A phenylalanine juts from a helix of SKP1-like protein 1A of Phalaenopsis equestris, amid a largely hydrophobic surface with charged residues around its rim. This protein is the target, and the binder is a 64-residue minibinder with three helices.

The target sequence is: MEVKMASYERRKVTLKSSDGEEFLVEEAVAMESRMICYMIWDGLAGDVIELPGVKGKFLSMIIDFCKKRVAWAAGGDGTLEGLKSDFVKVDLGTLIHLSAASFCLKTNDLVDLTSQTLANRIQGKTIEEICRALNPEE

The starting binder is: MSLSSLSPKELAKKIKNAQKSFLESKFDPSDENYKYYLAFMDVDSLAEAMRKILIKVAEEEQKQ

The two are predicted to dock like this:
């Protein structure tokens, strides 16, 4: 059964982070980012799409989620809730960076997820507890 | 007073609105290239702003 639009899923693009890491991904995975969709649709994307605001550490985590989400939607293993839960199993500082990167890439599912997770983690805490969690050396 | 006066859903909305406000403070929404400026935004700078925004939101909600 071939109801999937496999042709665009087989095209690949290279995403290049601010610190020079390169990630070869299927176009369908990259297009989970609305920002990358705009660049491709407007003819601004060559073989390499540069993302000069996003470090590779955080870009790789977002790409990994997007790969798993695309695979899950195509009938893959697991649940969407499990994928989301795994993505946010990080410290508060990393979570803030993932939320910022997701916002910049216009990955709205991840913006919603990280914003809700941030809210859950600060809910019921004092300002001093939040400041300590955000600035552990300070 | 604590952040418990707001639901987590209400807090999440404030966080998202703060990200949007930060973008609008950096770039003119009427610029024809506005849709691309997110790709060039320094994520570290936005993340630092978000840390401060979370603290400020917490301060405002504690004051009622």
């Amino acid at each position: 059964m071939e109801v999937k639009m496999a042709s665009y899923e087989r095209r690949k693009v290279t995403l290049k982070s601010s610190d020079g890491e390169e990630f070869l991904v299927e176009e369908a995975v990259a297009m989970e980012s609305r920002m990358i969709c705009y660049m491709i649709w407007d003819g601004l994307a060559g073989d390499v799409i540069e993302l000069p605001g996003v470090k590779g550490k955080f870009l790789s985590m977002i790409i990994d989620f997007c790969k798993k989400r695309v695979a899950w939607a195509a009938g893959g293993d697991g649940t969407l809730e499990g994928l989301k839960s795994d993505f946010v199993k990080v410290d508060l500082g990393t979570l803030i960076h993932l939320s910022a990167a997701s916002f910049c890439l216009k990955t709205n599912d991840l913006v919603d997820l990280t914003s809700q997770t941030l809210a859950n983690r600060i809910q019921g805490k004092t300002i001093e507890e939040i400041c300590r969690a955000l600035n552990p050396e300070e | 007073m604590s952040l418990s006066s707001l639901s987590p859903k209400e807090l999440a909305k404030k966080i998202k609105n703060a990200q949007k406000s930060f973008l609008e403070s950096k770039f003119d929404p009427s610029d024809e290239n506005y849709k691309y400026y997110l790709a060039f935004m320094d994520v570290d700078s936005l993340a630092e702003a978000m840390r401060k925004i979370l603290i400020k939101v917490a301060e405002e909600e504690q004051k009622q």

Nothing here is measured: every structure and outcome is a computer prediction. Substitutions are always in the binder, and each trial is compared with the parent, the best design so far.

Assume Tyr36→Lys is introduced. Is binding predicted to drop? No, it is predicted to stay level. In helix 2, the tyrosine lies against the target's Tyr38, Met39, Asp42 and Leu44 and hydrogen-bonds to Asp42. Lysine keeps only Asp42, as a salt bridge, while the binder's Lys35 loses its own bridge to that residue. The new charge pair may offset the lost packing. The parent stands.

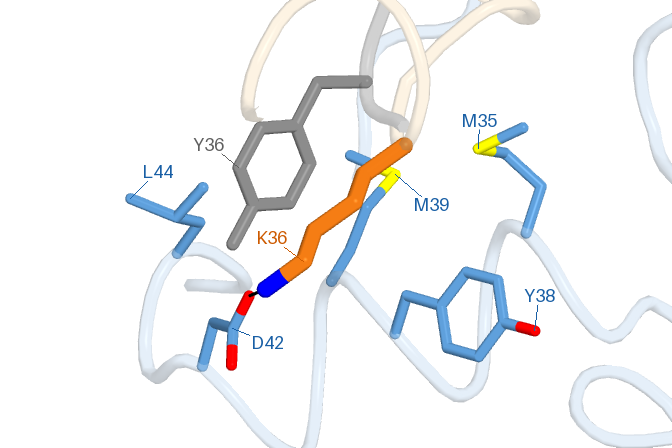
Tyr36→Lys near the target's Tyr38, Met39, Asp42 and Leu44, with the old side chain gray, the new one orange and target residues blue. Each close-up shows one of several predicted models, with close polar atoms joined by dashes; the text follows the consensus of the predictions, so the two can differ.

Does predicted binding rise after Leu46→Arg + Glu59→Tyr? No, it falls sharply. Both sit in helix 3, where Leu46 touches the target's Ala100 and Phe103, and Glu59 its Ile127. The variant cannot be placed reliably and is dropped. Burying a charge at 46 could be costly, but the two effects cannot be separated.

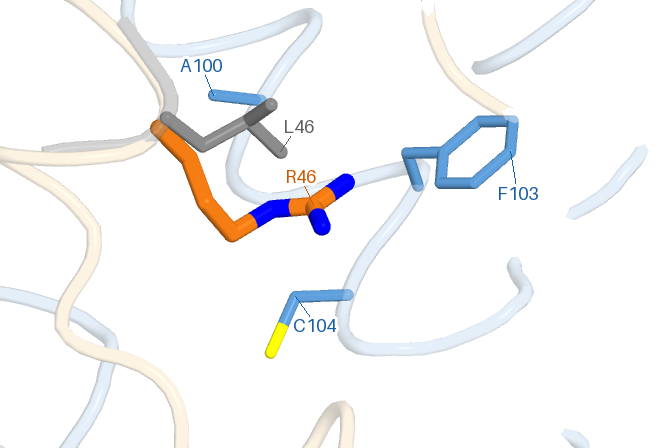
Leu46→Arg with the target's Ala100, Phe103 and Cys104.

Is Lys35→Leu + Asp44→Trp an upgrade? No, it is a large predicted downgrade, with no dependable binding position. Lys35 pairs with the target's Asp42, while Asp44, in helix 3, pairs with its Lys55 and hydrogen-bonds to its His97. Hydrophobic replacements can form neither salt bridge, which may explain the loss. The parent stays.

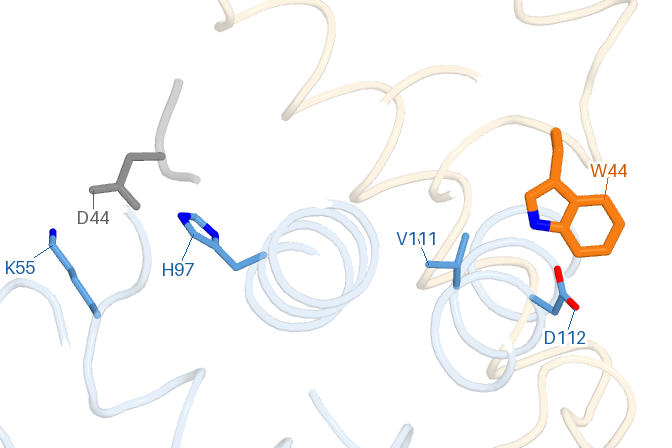
Asp44→Trp, laid onto the parent's pose, with the target's Lys55 and His97.

True or false: Pro8→Val + Leu38→Val changes predicted binding very little. False; it improves. In helix 1, Pro8 touches only the target's Gln123, whereas valine also reaches Ala119 and Asn120. In helix 2, the smaller Val38 keeps leucine's contacts with the target's Phe103, Cys104 and Lys106. Broader packing may help, though neither substitution is tested alone. Both enter the parent.

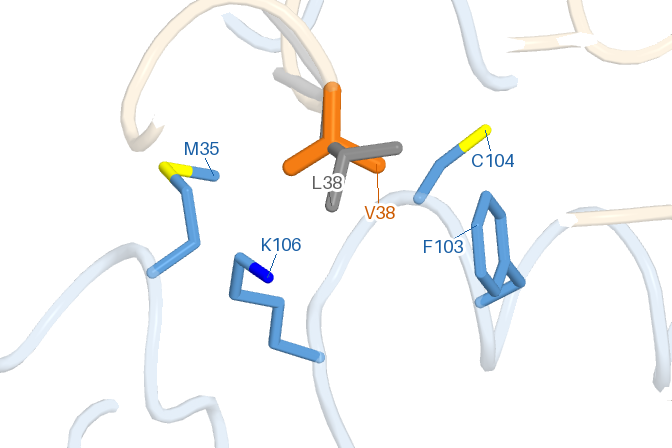
Leu38→Val with the target's Phe103, Cys104 and Lys106.

Were the binder to carry Leu54→His + Ile55→Lys, how would it fare? It is expected to do far worse than the parent. On helix 3, Leu54 rests against the target's Ile96 and Ile122, and Ile55 against its Cys131. Polar and charged replacements probably suit this greasy patch poorly. No convincing complex emerges, and the pair is discarded.

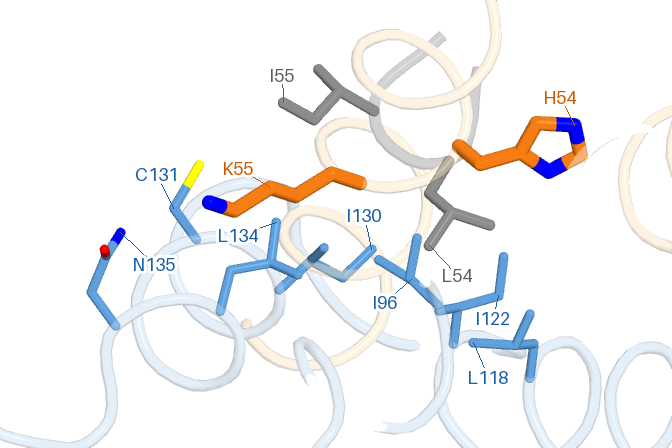
Leu54→His + Ile55→Lys, laid onto the parent's pose, with the target's Ile96, Ile122 and Cys131.

Should you expect Ala12→Gln + Glu61→Val to leave binding intact, or change it? The prediction leaves it intact. In helix 1, glutamine keeps alanine's contacts with the target's Ser115 and Gln116 and adds hydrogen bonds to Ser115 and the Asp112 backbone. Position 61, in helix 3, has no lasting target contact either way. The new bonds may only replace bonds to water, and the parent is unchanged.

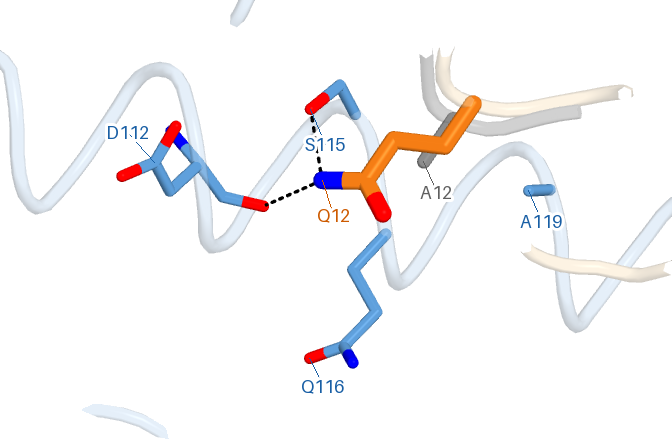
Ala12→Gln with the target's Asp112, Ser115 and Gln116.

Assume Leu11→Lys is introduced. Is binding predicted to drop? No, it is predicted to rise. In helix 1, leucine touches the target's Ala119 and Gln123. Lysine keeps Ala119, reaches Ile122 and hydrogen-bonds to Gln123, although the binder's Leu6 loses its backbone bond there. A long carbon stem with a polar tip seems to suit this mixed surface. Lys11 is carried forward.

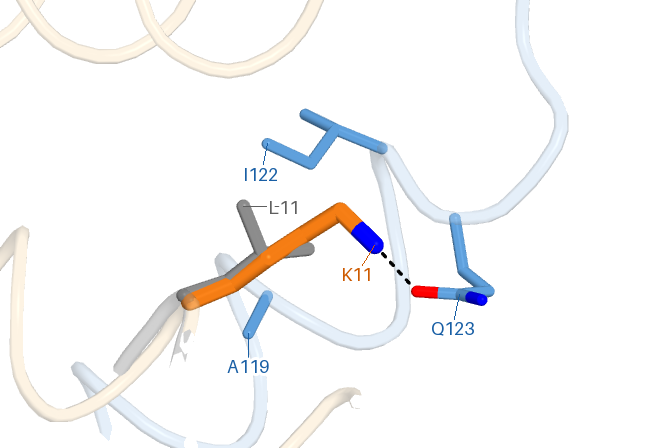
Leu11→Lys with the target's Ala119, Ile122 and Gln123.

Determine whether predicted binding rises after Gln19→Ala + Lys35→Asn. Yes, it rises. In helix 1, alanine gives up glutamine's hydrogen bond to the target's Ser99 but still touches Phe103, which the binder's Lys16 and Met50 now also reach. Position 35 shifts from the target's Tyr38 to its Met35 and Lys106. Either rearrangement could be responsible, and both substitutions join the parent.

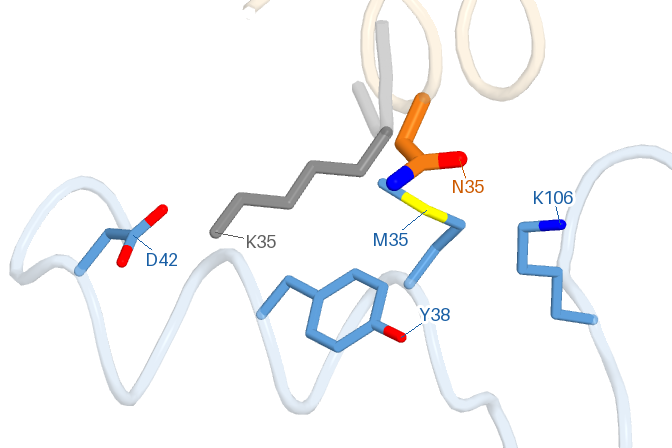
Lys35→Asn with the target's Met35, Tyr38, Asp42 and Lys106.

Is Ala19→Ser an upgrade? No, the prediction is more of a sidegrade. Serine touches the target's Phe103 as alanine does, although the binder's Met50 slips off that ring. Either small side chain appears to fit, and Ala19 stays.

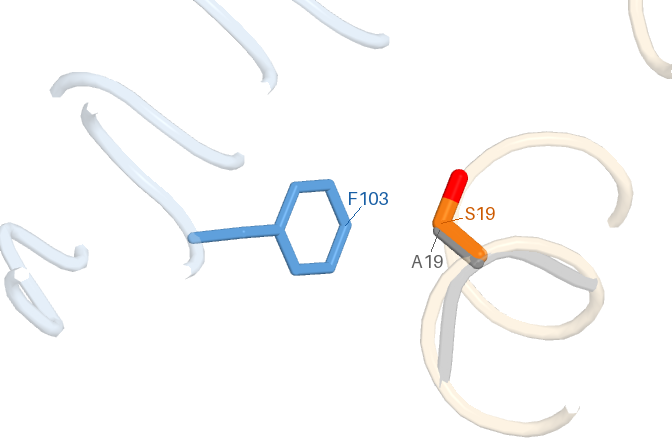
Ala19→Ser beside the target's Phe103.

True or false: Ser30→Glu + Phe40→Pro changes predicted binding very little. False; it deteriorates. Position 30, in a loop, makes no stable target contact before or after. Phe40, in helix 2, lies against the target's Met39 and Pro52, whereas proline only grazes its Cys104. The binder's Tyr36 also loses its hydrogen bond to the target's Asp42. Lost packing and a disturbed helix are plausible causes, though proline is not tested alone. Neither substitution is kept.

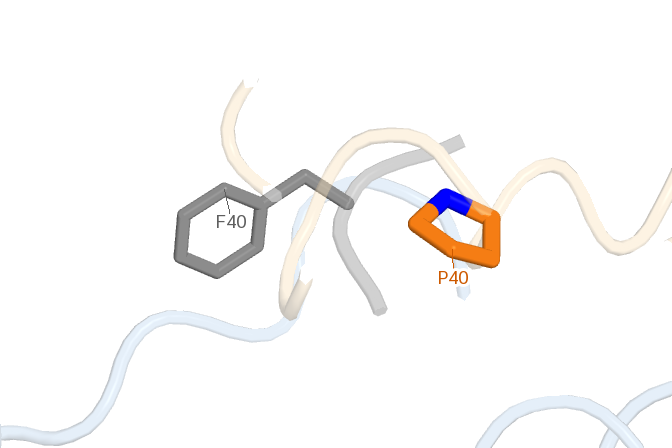
Phe40→Pro, with the old binder laid onto the new pose and no target residue close enough to draw.

How would a binder carrying Ser30→Glu + Arg51→Lys fare? It is predicted to be on par with the parent, which stays. Glu30 again holds no contact. In helix 3, lysine preserves arginine's packing against the target's Ile96 and Leu134 but loses its hydrogen bond to the Leu134 backbone.

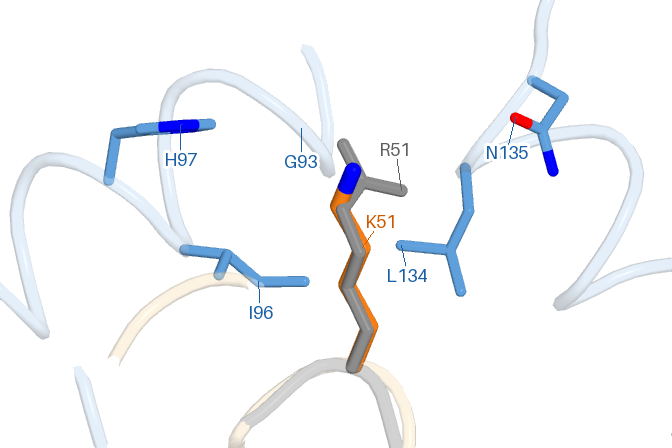
Arg51→Lys with the target's Ile96 and Leu134.

Should you expect Arg51→Lys alone to leave binding intact, or change it? It is modelled as leaving it intact. The same packing survives and the same hydrogen bond goes, suggesting that a long stem against the target's Ile96 and Leu134 is enough. Arg51 remains.

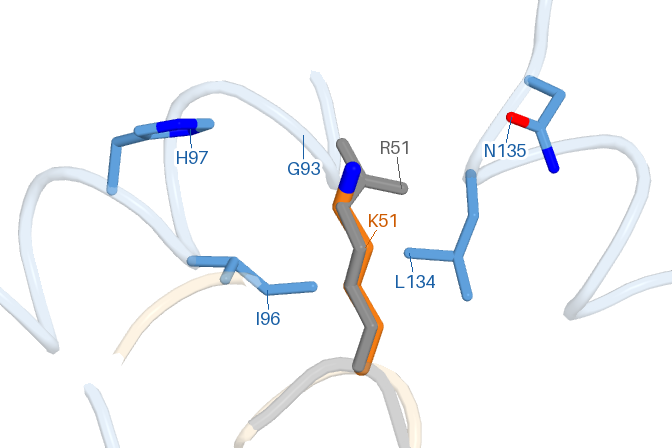
Arg51→Lys on its own, near the target's Ile96, His97 and Leu134.

Assume Ser30→Glu + Glu59→Lys is introduced. Is binding predicted to drop? No, it is predicted to hold steady. Position 30 still has no regular partner, and lysine at 59 leans on the target's Ile127 just as glutamate does. That contact probably uses the carbon stem, whichever charge it carries. The parent is retained.

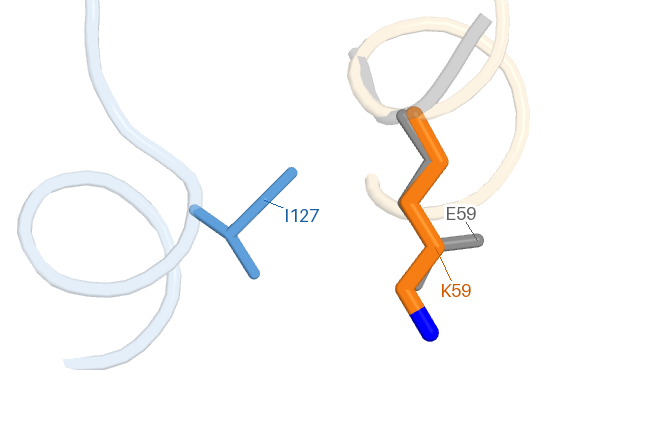
Glu59→Lys beside the target's Ile127.

Does predicted binding rise after Ala12→Ser + Arg51→Lys? No, it stays flat. Serine loses contact with the target's Ser115 but still touches Gln116 and hydrogen-bonds to its backbone, while Lys51 behaves as before. Extra hydrogen bonding at 12 again brings no evident gain, and neither substitution is adopted.

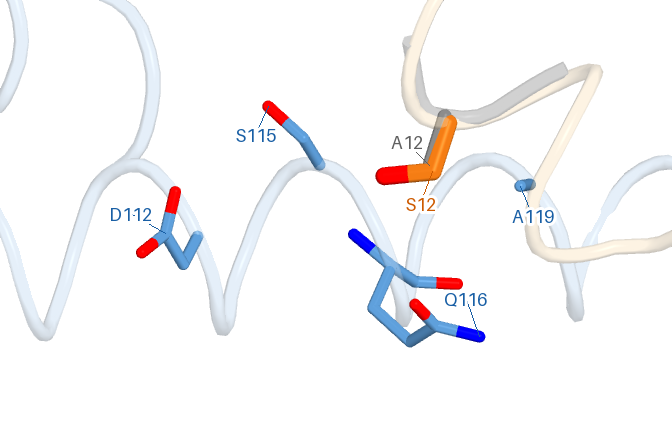
Ala12→Ser with the target's Ser115 and Gln116.

Is Tyr36→Arg + Leu46→Val an upgrade? No, it is a predicted downgrade. In this parent, Tyr36 touches the target's Met35 and Leu44 and hydrogen-bonds to its Asp42. Arginine holds none of these contacts, unlike the earlier lysine, which paired with Asp42. The shorter Val46 keeps the target's Ala100 but falls short of Phe103. Either loss could matter, and the parent stands.

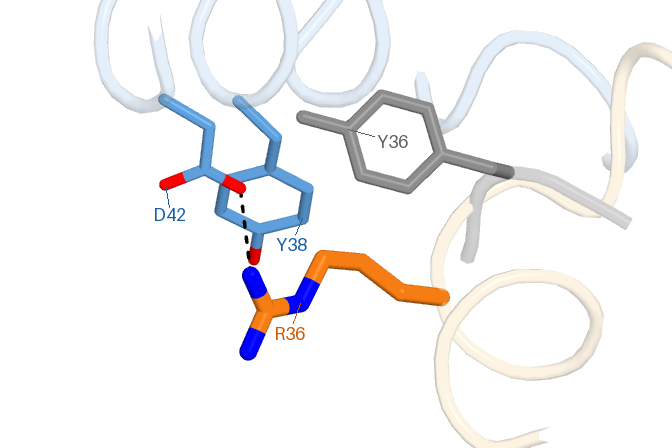
Tyr36→Arg, with the old binder laid onto the new pose, near the target's Tyr38 and Asp42.

True or false: Gln62→Asn changes predicted binding very little. True. At the end of helix 3, glutamine touches the target's Ile127 and hydrogen-bonds to its Lys125 backbone. The shorter asparagine merely brushes that stretch, so these edge contacts probably contribute little. Gln62 stays.

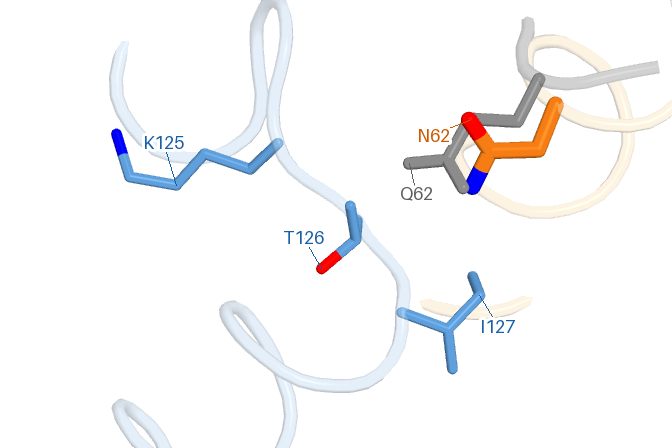
Gln62→Asn with the target's Lys125, Thr126 and Ile127.

Were the binder to carry Asp42→Arg + Arg51→Thr, how would it fare? It is expected to be far worse than the parent. The binder's Asp42, in the loop before helix 3, skims the target's Gly53, and arginine skims its Cys104 instead. Threonine hardly reaches the target's Ile96 and Leu134 and loses the backbone hydrogen bond. The binder's Glu32 also comes close to the target's like-charged Asp42. Lost packing and repulsion may both contribute, but neither substitution can be singled out, and both are rejected.

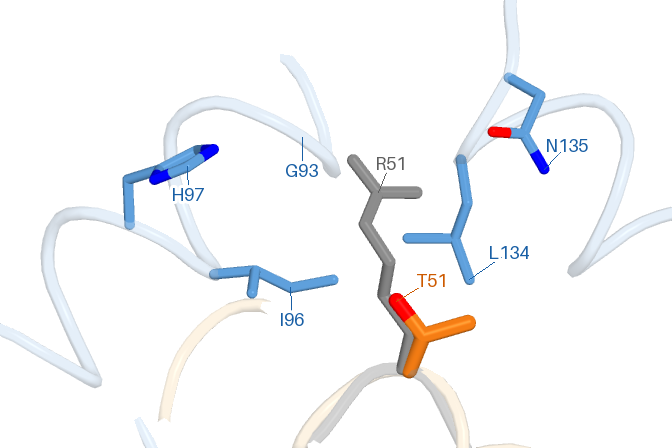
Arg51→Thr with the target's Ile96 and Leu134.

The best design carries Pro8→Val + Leu11→Lys + Gln19→Ala + Lys35→Asn + Leu38→Val. It is predicted to bind far better than the starting binder, with a confidently modelled interface.

Its sequence is: MSLSSLSVKEKAKKIKNAAKSFLESKFDPSDENYNYYVAFMDVDSLAEAMRKILIKVAEEEQKQ

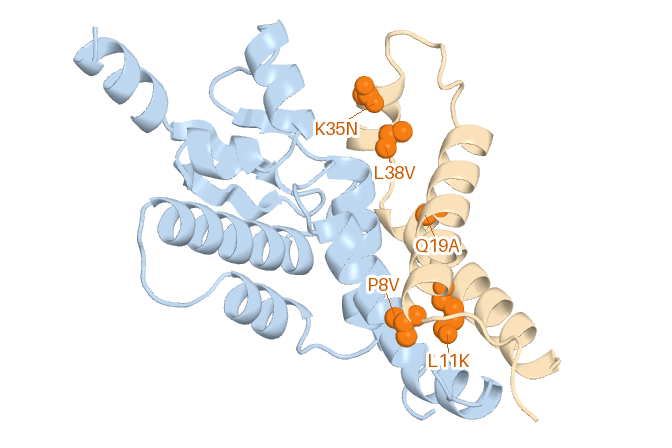
The final complex, with the target pale blue, the binder pale orange and the side chains that differ from the start as orange spheres.

For this target, the predictions favor a hydrophobic face on helix 3: Leu46 against the target's Ala100 and Phe103, and Leu54 and Ile55 over its Ile96, Leu118, Ile130 and Leu134. Position 51 appears to need a long side chain, arginine or lysine, and Asp44 supplies a partner for the target's Lys55 and His97. The binder's Val43 and Met50 also pack closely, but are never varied.

On helix 1, the predictions favor lysine at 11, packing and hydrogen-bonding near the target's Gln123, alongside valine at 8 and a small residue at 19 facing its Phe103. On helix 2, the best design presents Asn35, Val38 and aromatic rings at 36 and 40, although lysine is tolerated at 36 in the starting binder. Positions 12, 30, 59, 61 and 62 accept some variation without predicted gain.

The predictions argue against polar or charged residues on the hydrophobic face, shorter side chains at 46 or 51, proline at 40, arginine at 36 or 42, and hydrophobic replacements at 35 and 44. Each warning comes from a paired substitution, so none convicts a single residue.